# A Nanobody Interface with Methyltransferase 1

The target is Methyltransferase 1. Its binding site is a patch of helices and loops that mixes hydrophobic and polar side chains.

Target sequence: MALVEKIQLTDDFSVYANPAAKLEVEFIHKEIFIDKCYDVAPFPDDSFIVDAGGNIGMFTLYMKRKYPQSTILAFEPAPATFSTFQRNMELHNVSGVQAHQCGLGREDASLALTFYPQMPGNSTLYAEDKTNQMKSVDQNHPIAKLMQETHEVQVDVKRLSDFLGEVPNLKRVNLLKVDVEGAEMDVLRGLDDEHWDLIDNVVVELCDSKGDFATAKTLLESKGFAVAVERPDWAPPDLKMYMLIAKRN

Starting nanobody binder: QVQLVESGGGMVQPGGSLRLSCAASGFTFKLYWMSWVRRAPGKGPEWVSDISRLGGVIWYADSVKGRFTISRDNAKNTLYLQMNSLKPEDTALYYCARVEQFLYHSISHWGQGTQVTVSS

Folding the sequences together gives this model.
């Protein structure tokens, strides 16, 4: 098990994380807790939320603070990252979270994940696409070295609809958050039409490498969503990073 | 409105020292990774040093390692660059920059710069 430490992010908030990933953790905390990038709509106190790409639990912790009575279904395929996620739920005494150590996709599989020990949140099933994204990084800056070490890890991939089908009396999914570093279309294609009908809001972060932006937007519109598109202010001009925010009409 | 105001530049002989300051306002300074970048005459921007939100991670360009020290005071919203053993090639306009994303080194806000001139 990789060594983790408690990292103090504010006076009142800390998380366990691999200390080598400290910069990534600080960035994720800012995006979620400070910029509130997932505050796309008000939800009921007892909302049902899907966290696809749970990482070390930052999104889930944020949502449980905002909606303490919510139920969250979370998915993180990387073993070390998933273990850290669970430690963070324990650290904050969080209940109502079901976490699964798997990725989400259109069919069951066992696949090789490229894991970046110093940048675990960038770990991906699509290493070639990640290499293209990394062309935007200044190779003379020491930060380029954070992505040089890689390990391949075998991970399970399953369909989101199989999990939703096991939830008794599921009435609504108030938010489906998708941040999975290249597998976004796979996640979306793992949903049956009857489960699409239950989803009120979808937020997808993706980097458009092969027309995925247009494909994702078209798919969401075909399921009855109105889709707003945002670009993060931090994205370099040559990086096609988008946040798709889909809401029911 | 984000404001970054650099100061402390000037003329100095080779081997001398200067301390640059950057006063930050209009944002919550302690939540941002900060950077020093310089632009020498006739050249493009050159990254000098970075410091993380809480000061726990610090990086230097190879050209300044051992001579420059970056620091920050989050209570005073101020970024510093201590420059020792200055060389003529350190002559540049020095900018304080707020980093939006560390991996891509995305910078959206810069100060006006402070001139450092190292000559005999």
């Amino acid at each position: 098990m990789a060594l983790v430490e408690k990292i103090q992010l504010t006076d009142d908030f800390s998380v366990y994380a691999n200390p080598a990933a400290k910069l990534e953790v600080e960035f994720i905390h800012k995006e979620i807790f400070i910029d509130k990038c997932y505050d796309v709509a008000p939800f009921p106190d007892d909302s049902f939320i899907v966290d696809a790409g749970g990482n070390i639990g930052m999104f889930t912790l944020y949502m449980k603070r905002k909606y303490p009575q919510s139920t969250i279904l979370a998915f993180e395929p990387a073993p070390a990252t998933f273990s850290t996620f669970q430690r963070n739920m324990e650290l904050h005494n969080v209940s109502g979270v079901q976490a699964h150590q798997c990725g989400l996709g259109r069919e069951d599989a066992s696949l090789a994940l490229t894991f970046y020990p110093q940048m675990p949140g960038n770990s991906t099933l699509y290493a070639e696409d990640k290499t293209n994204q990394m062309k935007s990084v200044d190779q003379n800056h020491p930060i380029a070295k954070l992505m040089q070490e890689t390990h391949e890890v075998q991970v399970d991939v399953k369909r989101l609809s199989d999990f939703l089908g096991e939830v008794p009396n599921l009435k609504r999914v108030n938010l489906l958050k998708v941040d999975v570093e290249g597998a976004e279309m796979d996640v979306l294609r793992g949903l049956d039409d009857e489960h699409w009908d239950l989803i009120d809001n979808v937020v997808v972060e993706l980097c458009d490498s092969k027309g995925d932006f247009a494909t994702a937007k078209t798919l969401l519109e075909s399921k009855g969503f109105a889709v707003a598109v945002e670009r993060p202010d931090w994205a370099p001009p040559d990086l096609k990073m988008y946040m798709l925010i889909a809401k029911r009409n | 409105q984000v404001q970054l105001v650099e100061s402390g530049g000037g003329m100095v002989q080779p081997g001398g020292s200067l301390r640059l300051s950057c006063a930050a306002s209009g944002f919550t300074f302690k939540l941002y990774w900060m950077s020093w970048v310089r632009r020498a005459p006739g050249k493009g921007p050159e990254w000098v040093s970075d410091i993380s939100r809480l000061g726990g991670v610090i990086w230097y360009a190879d050209s300044v390692k051992g001579r420059f020290t970056i620091s920050r005071d989050n209570a005073k919203n101020t970024l510093y660059l201590q420059m020792n053993s200055l060389k003529p090639e350190d002559t540049a306009l020095y900018y304080c920059a707020r980093v939006e994303q560390f991996l891509y080194h995305s910078i959206s806000h810069w100060g006006q710069g402070t001139q450092v001139t190292v000559s005999s």

Every structure and binding outcome here comes from computation rather than measurement. Numbering runs sequentially along each chain, without an antibody scheme. Each variant is compared with the parent sequence, the best design so far.

## The surface around target Leu23

Q: With glutamate in place of binder Trp59, is predicted binding increased, decreased or unchanged?

A: Essentially unchanged, so the parent sequence stays. This CDR2 tryptophan covers target Leu23, His141, Pro142, Ile143 and Leu146, while glutamate reaches only Pro142. The contacts do not explain why this costs so little.

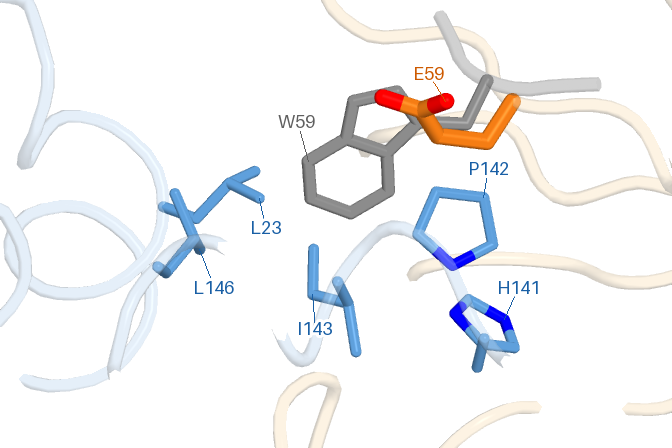
Glutamate (orange) in place of Trp59 (gray), with target Leu23, His141 and Pro142 in blue. Throughout, dashed lines are the polar contacts of just the one model drawn; a bond that most other predictions lack is treated as absent in the text.

Q: Is it deleterious to put asparagine in place of binder Arg53, methionine in place of Val57 and glutamate in place of Phe102?

A: Yes, predicted binding suffers, and no reliable pose emerges. Phe102 in CDR3 lies against target Leu23, Glu24 and Phe27, where a negative charge is plausibly unwelcome, though any of the mutations could contribute.

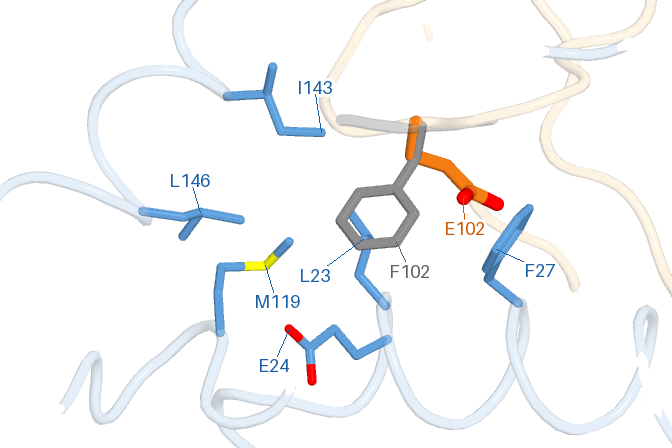
Glutamate in place of Phe102, with target Leu23, Glu24 and Phe27.

Q: Could threonine in place of Gly56 and proline in place of Phe102 give the binder a tighter hold?

A: Yes, a tighter predicted hold, and both carry forward. Proline keeps target Leu23 and Phe27 but gives up Glu24, Met119 and Ile143, while threonine only grazes the surface. Binder Trp33 and Ser52 gain hydrogen bonds to target Glu26, and binder His105 to target His141, suggesting that the loops settle better.

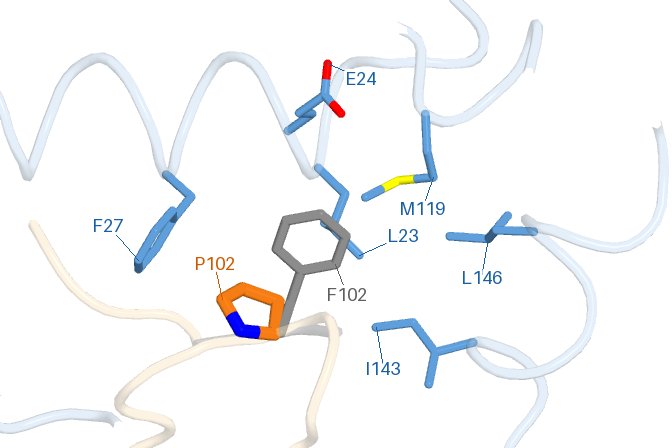
Proline in place of Phe102, with target Leu23, Phe27 and Ile143.

## The target's Trp234 loop and the binder's CDR2

Q: How does predicted binding change with threonine in place of binder Asp50, histidine in place of Tyr104 and aspartate in place of Ser106?

A: It decreases. The pose shifts, and positions 50 and 106 lose their respective hydrogen bonds to target His141 and the Trp234 backbone. Histidine meets only target Pro236, whereas tyrosine spans Ser136, Val137, Trp234 and Leu239.

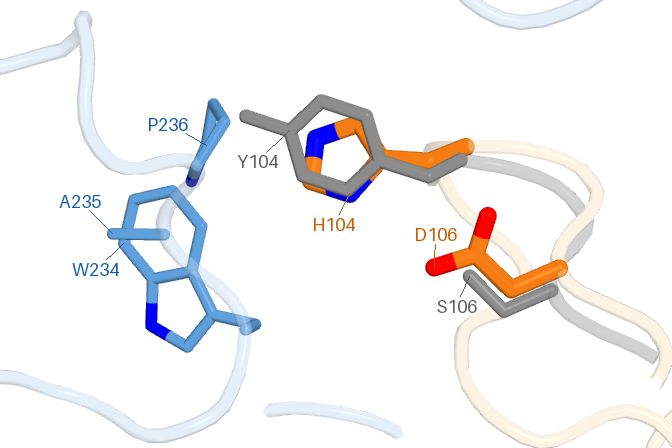
Histidine in place of Tyr104 and aspartate in place of Ser106, with target Trp234 and Pro236, the old binder overlaid on the new pose.

Q: Is valine in place of binder Ser106 deleterious?

A: No; it is predicted to be advantageous and joins the parent sequence. This CDR3 position trades a hydrogen bond to the backbone of target Trp234 for packing against that residue. A small hydrophobic group probably suits the broad indole ring.

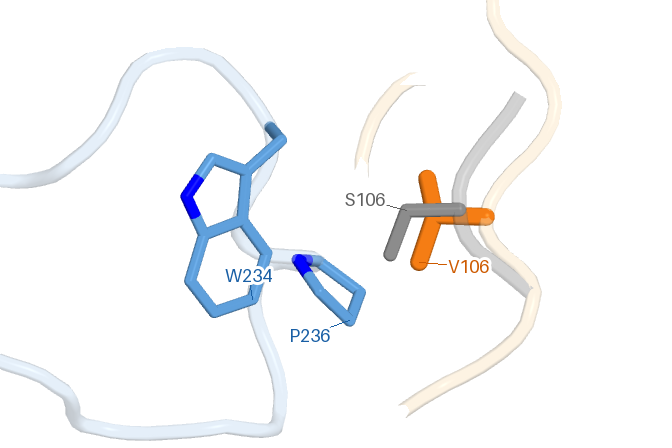
Valine in place of Ser106, with target Trp234 and Pro236.

Q: Could leucine in place of Arg53, serine in place of Trp59 and isoleucine in place of Val106 tighten the binder's hold?

A: No, the modelled hold is looser. Position 53 loses hydrogen bonds to target His29 and the Glu26 backbone, serine keeps none of tryptophan's packing, and isoleucine meets target Pro236 instead of Trp234. These costs cannot be separated.

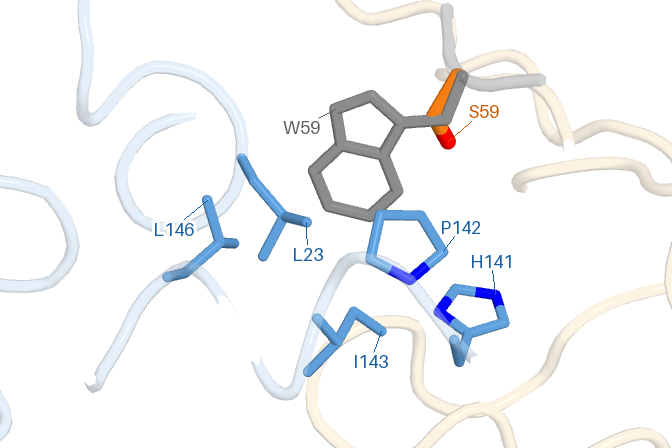
Serine in place of Trp59, with target Leu23, Pro142 and Ile143.

Q: Does predicted binding rise, fall or stay level with methionine in place of binder Leu54 and tryptophan in place of Val106?

A: It falls sharply. Tryptophan extends along target Trp234 through Pro237, but methionine gives up target Leu9, and binder positions 52, 54 and 56 lose hydrogen bonds to target Glu26. Extra contact in CDR3 apparently cannot offset the CDR2 losses.

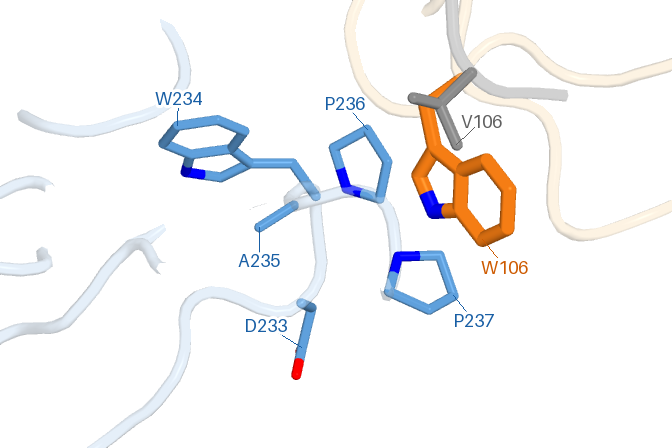
Tryptophan in place of Val106, with target Asp233 through Pro237.

## Around target Phe27

Q: Is it deleterious to put asparagine in place of binder Arg53, tryptophan in place of Gln101 and methionine in place of His105?

A: Yes, severely so in the prediction. Tryptophan adds target Leu23 and Met119 to glutamine's contacts, but positions 53 and 105 lose hydrogen bonds to target Glu26, His29 and His141. Those polar links may outweigh added packing.

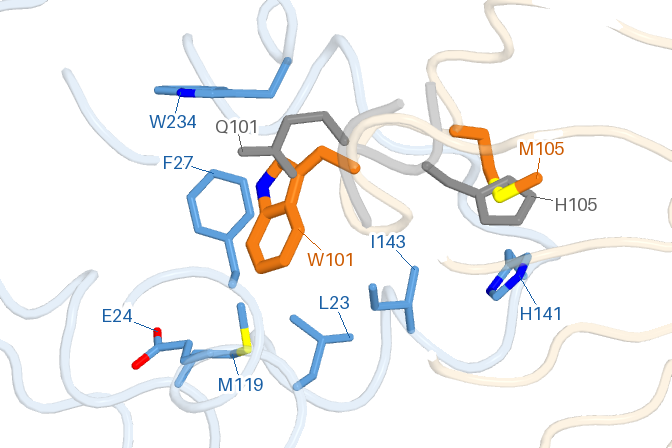
Tryptophan in place of Gln101 and methionine in place of His105, with target Phe27, His141 and Trp234.

Q: Could serine in place of Trp33, isoleucine in place of Val57 and phenylalanine in place of Pro102 strengthen the binder's hold?

A: No, a looser hold is expected. Serine in CDR1 loses target Leu23, which isoleucine picks up, and phenylalanine exchanges target Phe27 for Ile143. Losing proline's rigidity may matter, but this variant does not isolate it.

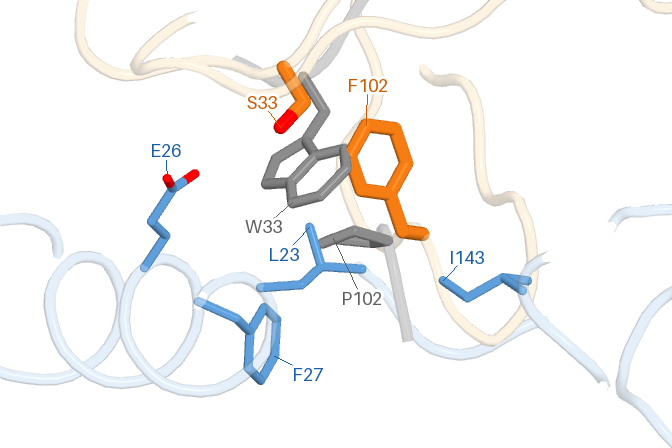
Phenylalanine in place of Pro102 and serine in place of Trp33, with target Leu23, Phe27 and Ile143.

Q: What happens to predicted binding with leucine in place of binder Asp50, arginine in place of Ser52 and leucine in place of Gln101?

A: It decreases greatly, leaving no dependable pose. In the parent sequence, Asp50 and Ser52 hydrogen-bond to target His141 and Glu26, respectively. Leucine's side chain cannot form such bonds, and arginine may be too long for serine's space.

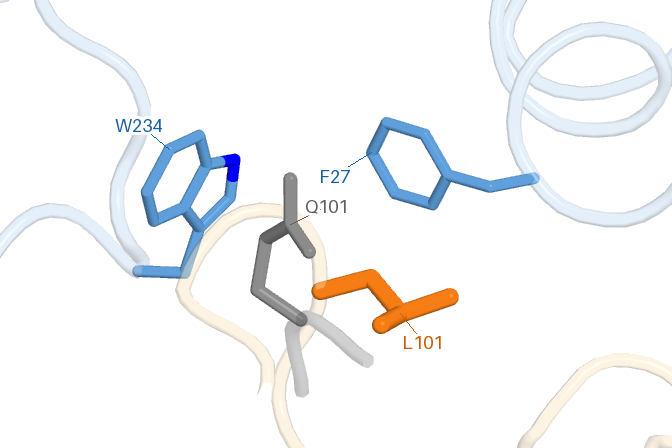
Leucine in place of Gln101, overlaid on the earlier pose, with target Phe27 and Trp234.

Q: Is it deleterious to put tryptophan in place of binder Leu31, methionine in place of Gln101 and isoleucine in place of Pro102?

A: No, it is predicted to be roughly neutral, and the parent sequence stays. Tryptophan reaches beyond target Ile34 to Thr10, His29 and Lys30, methionine keeps glutamine's partners, and isoleucine trades target Phe27 for Ile143. Binder Leu54 and Thr56 lose hydrogen bonds to target Glu26, perhaps cancelling any gain.

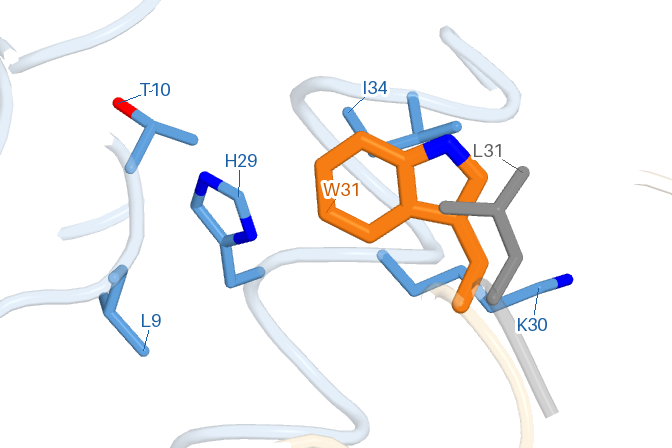
Tryptophan in place of Leu31, with target Thr10, His29, Lys30 and Ile34.

Q: Could arginine in place of Thr56, tyrosine in place of Pro102 and lysine in place of Tyr104 tighten the binder's hold?

A: No, the predicted hold is far looser, and the pose is uncertain. Tyr104 normally rests on target Met134, Val137, Trp234 and Leu239, a hydrophobic surface probably ill-suited to lysine's charge. Threonine's hydroxyl, a likely partner for target Glu26, also disappears.

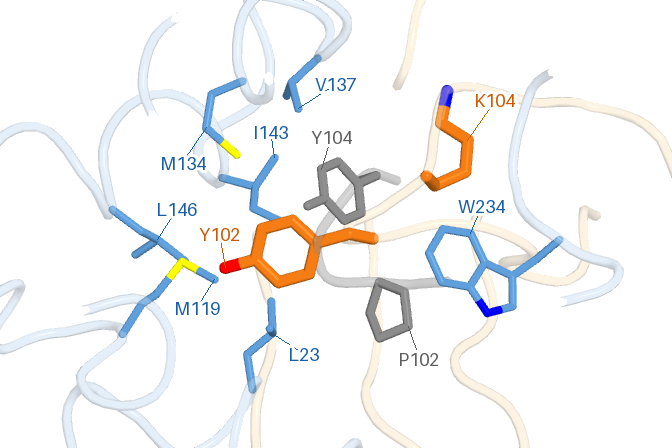
Lysine in place of Tyr104 and tyrosine in place of Pro102, overlaid on the earlier pose, with target Leu23, Val137 and Trp234.

Q: Is predicted binding increased, decreased or unchanged by asparagine in place of binder Leu103?

A: Decreased. This CDR3 leucine touches target Leu23, Phe27 and Met119, and asparagine loses Phe27. Although similar in size, a polar amide probably matches these greasy neighbors poorly.

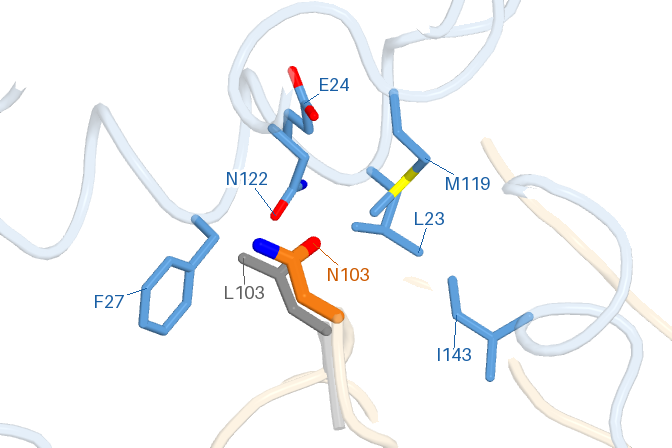
Asparagine in place of Leu103, with target Leu23, Phe27 and Met119.

Q: Is it deleterious to put tyrosine in place of binder Leu31, serine in place of Trp33 and histidine in place of Gln101?

A: No; the predicted advantage is large, and all three are kept. Tyrosine retains target Ile34, histidine retains target Phe27 and Trp234, and serine largely withdraws from target Leu23. Binder Val57 and Val106 gain target Leu23 and Pro236, respectively. These modest shifts do not explain so large a gain.

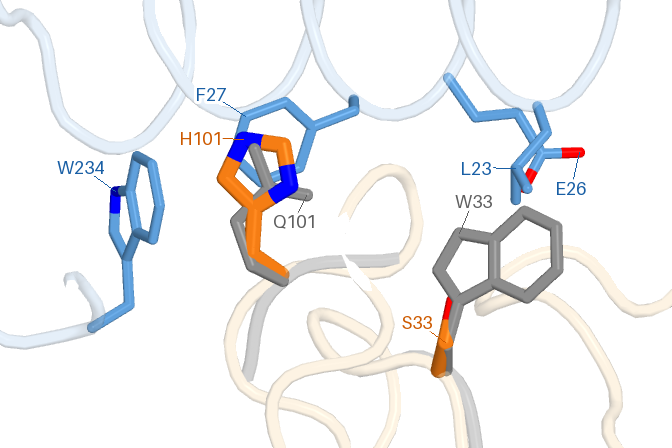
Histidine in place of Gln101 and serine in place of Trp33, with target Leu23, Phe27 and Trp234.

## The whole interface

This last variant is the best overall, with far better predicted binding than the start: QVQLVESGGGMVQPGGSLRLSCAASGFTFKYYSMSWVRRAPGKGPEWVSDISRLGTVIWYADSVKGRFTISRDNAKNTLYLQMNSLKPEDTALYYCARVEHPLYHVISHWGQGTQVTVSS

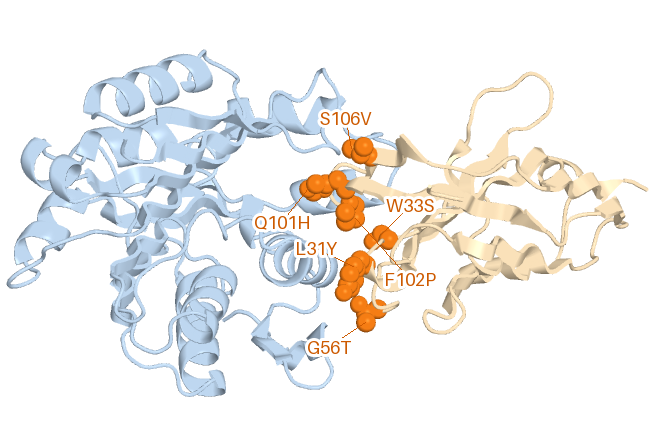
The final complex, with the target pale blue, the binder pale orange and mutated side chains as orange spheres.

The predictions favor a binder with hydrophobic CDR3 side chains: Pro102 and Leu103 by target Leu23, and aromatic Tyr104 and compact Val106 by target Trp234. They also favor hydrogen bonds from binder Ser52, Arg53, Thr56 and the Leu54 backbone to target Glu26, and from binder Asp50 and His105 to target His141. Binder Tyr31, Ser33 and His101 are supported as a set, as are Thr56 and Pro102.

They disfavor a polar amide at binder position 103, combinations that put charge at 102, 104 or 106, and added bulk that comes at the expense of the hydrogen bonds.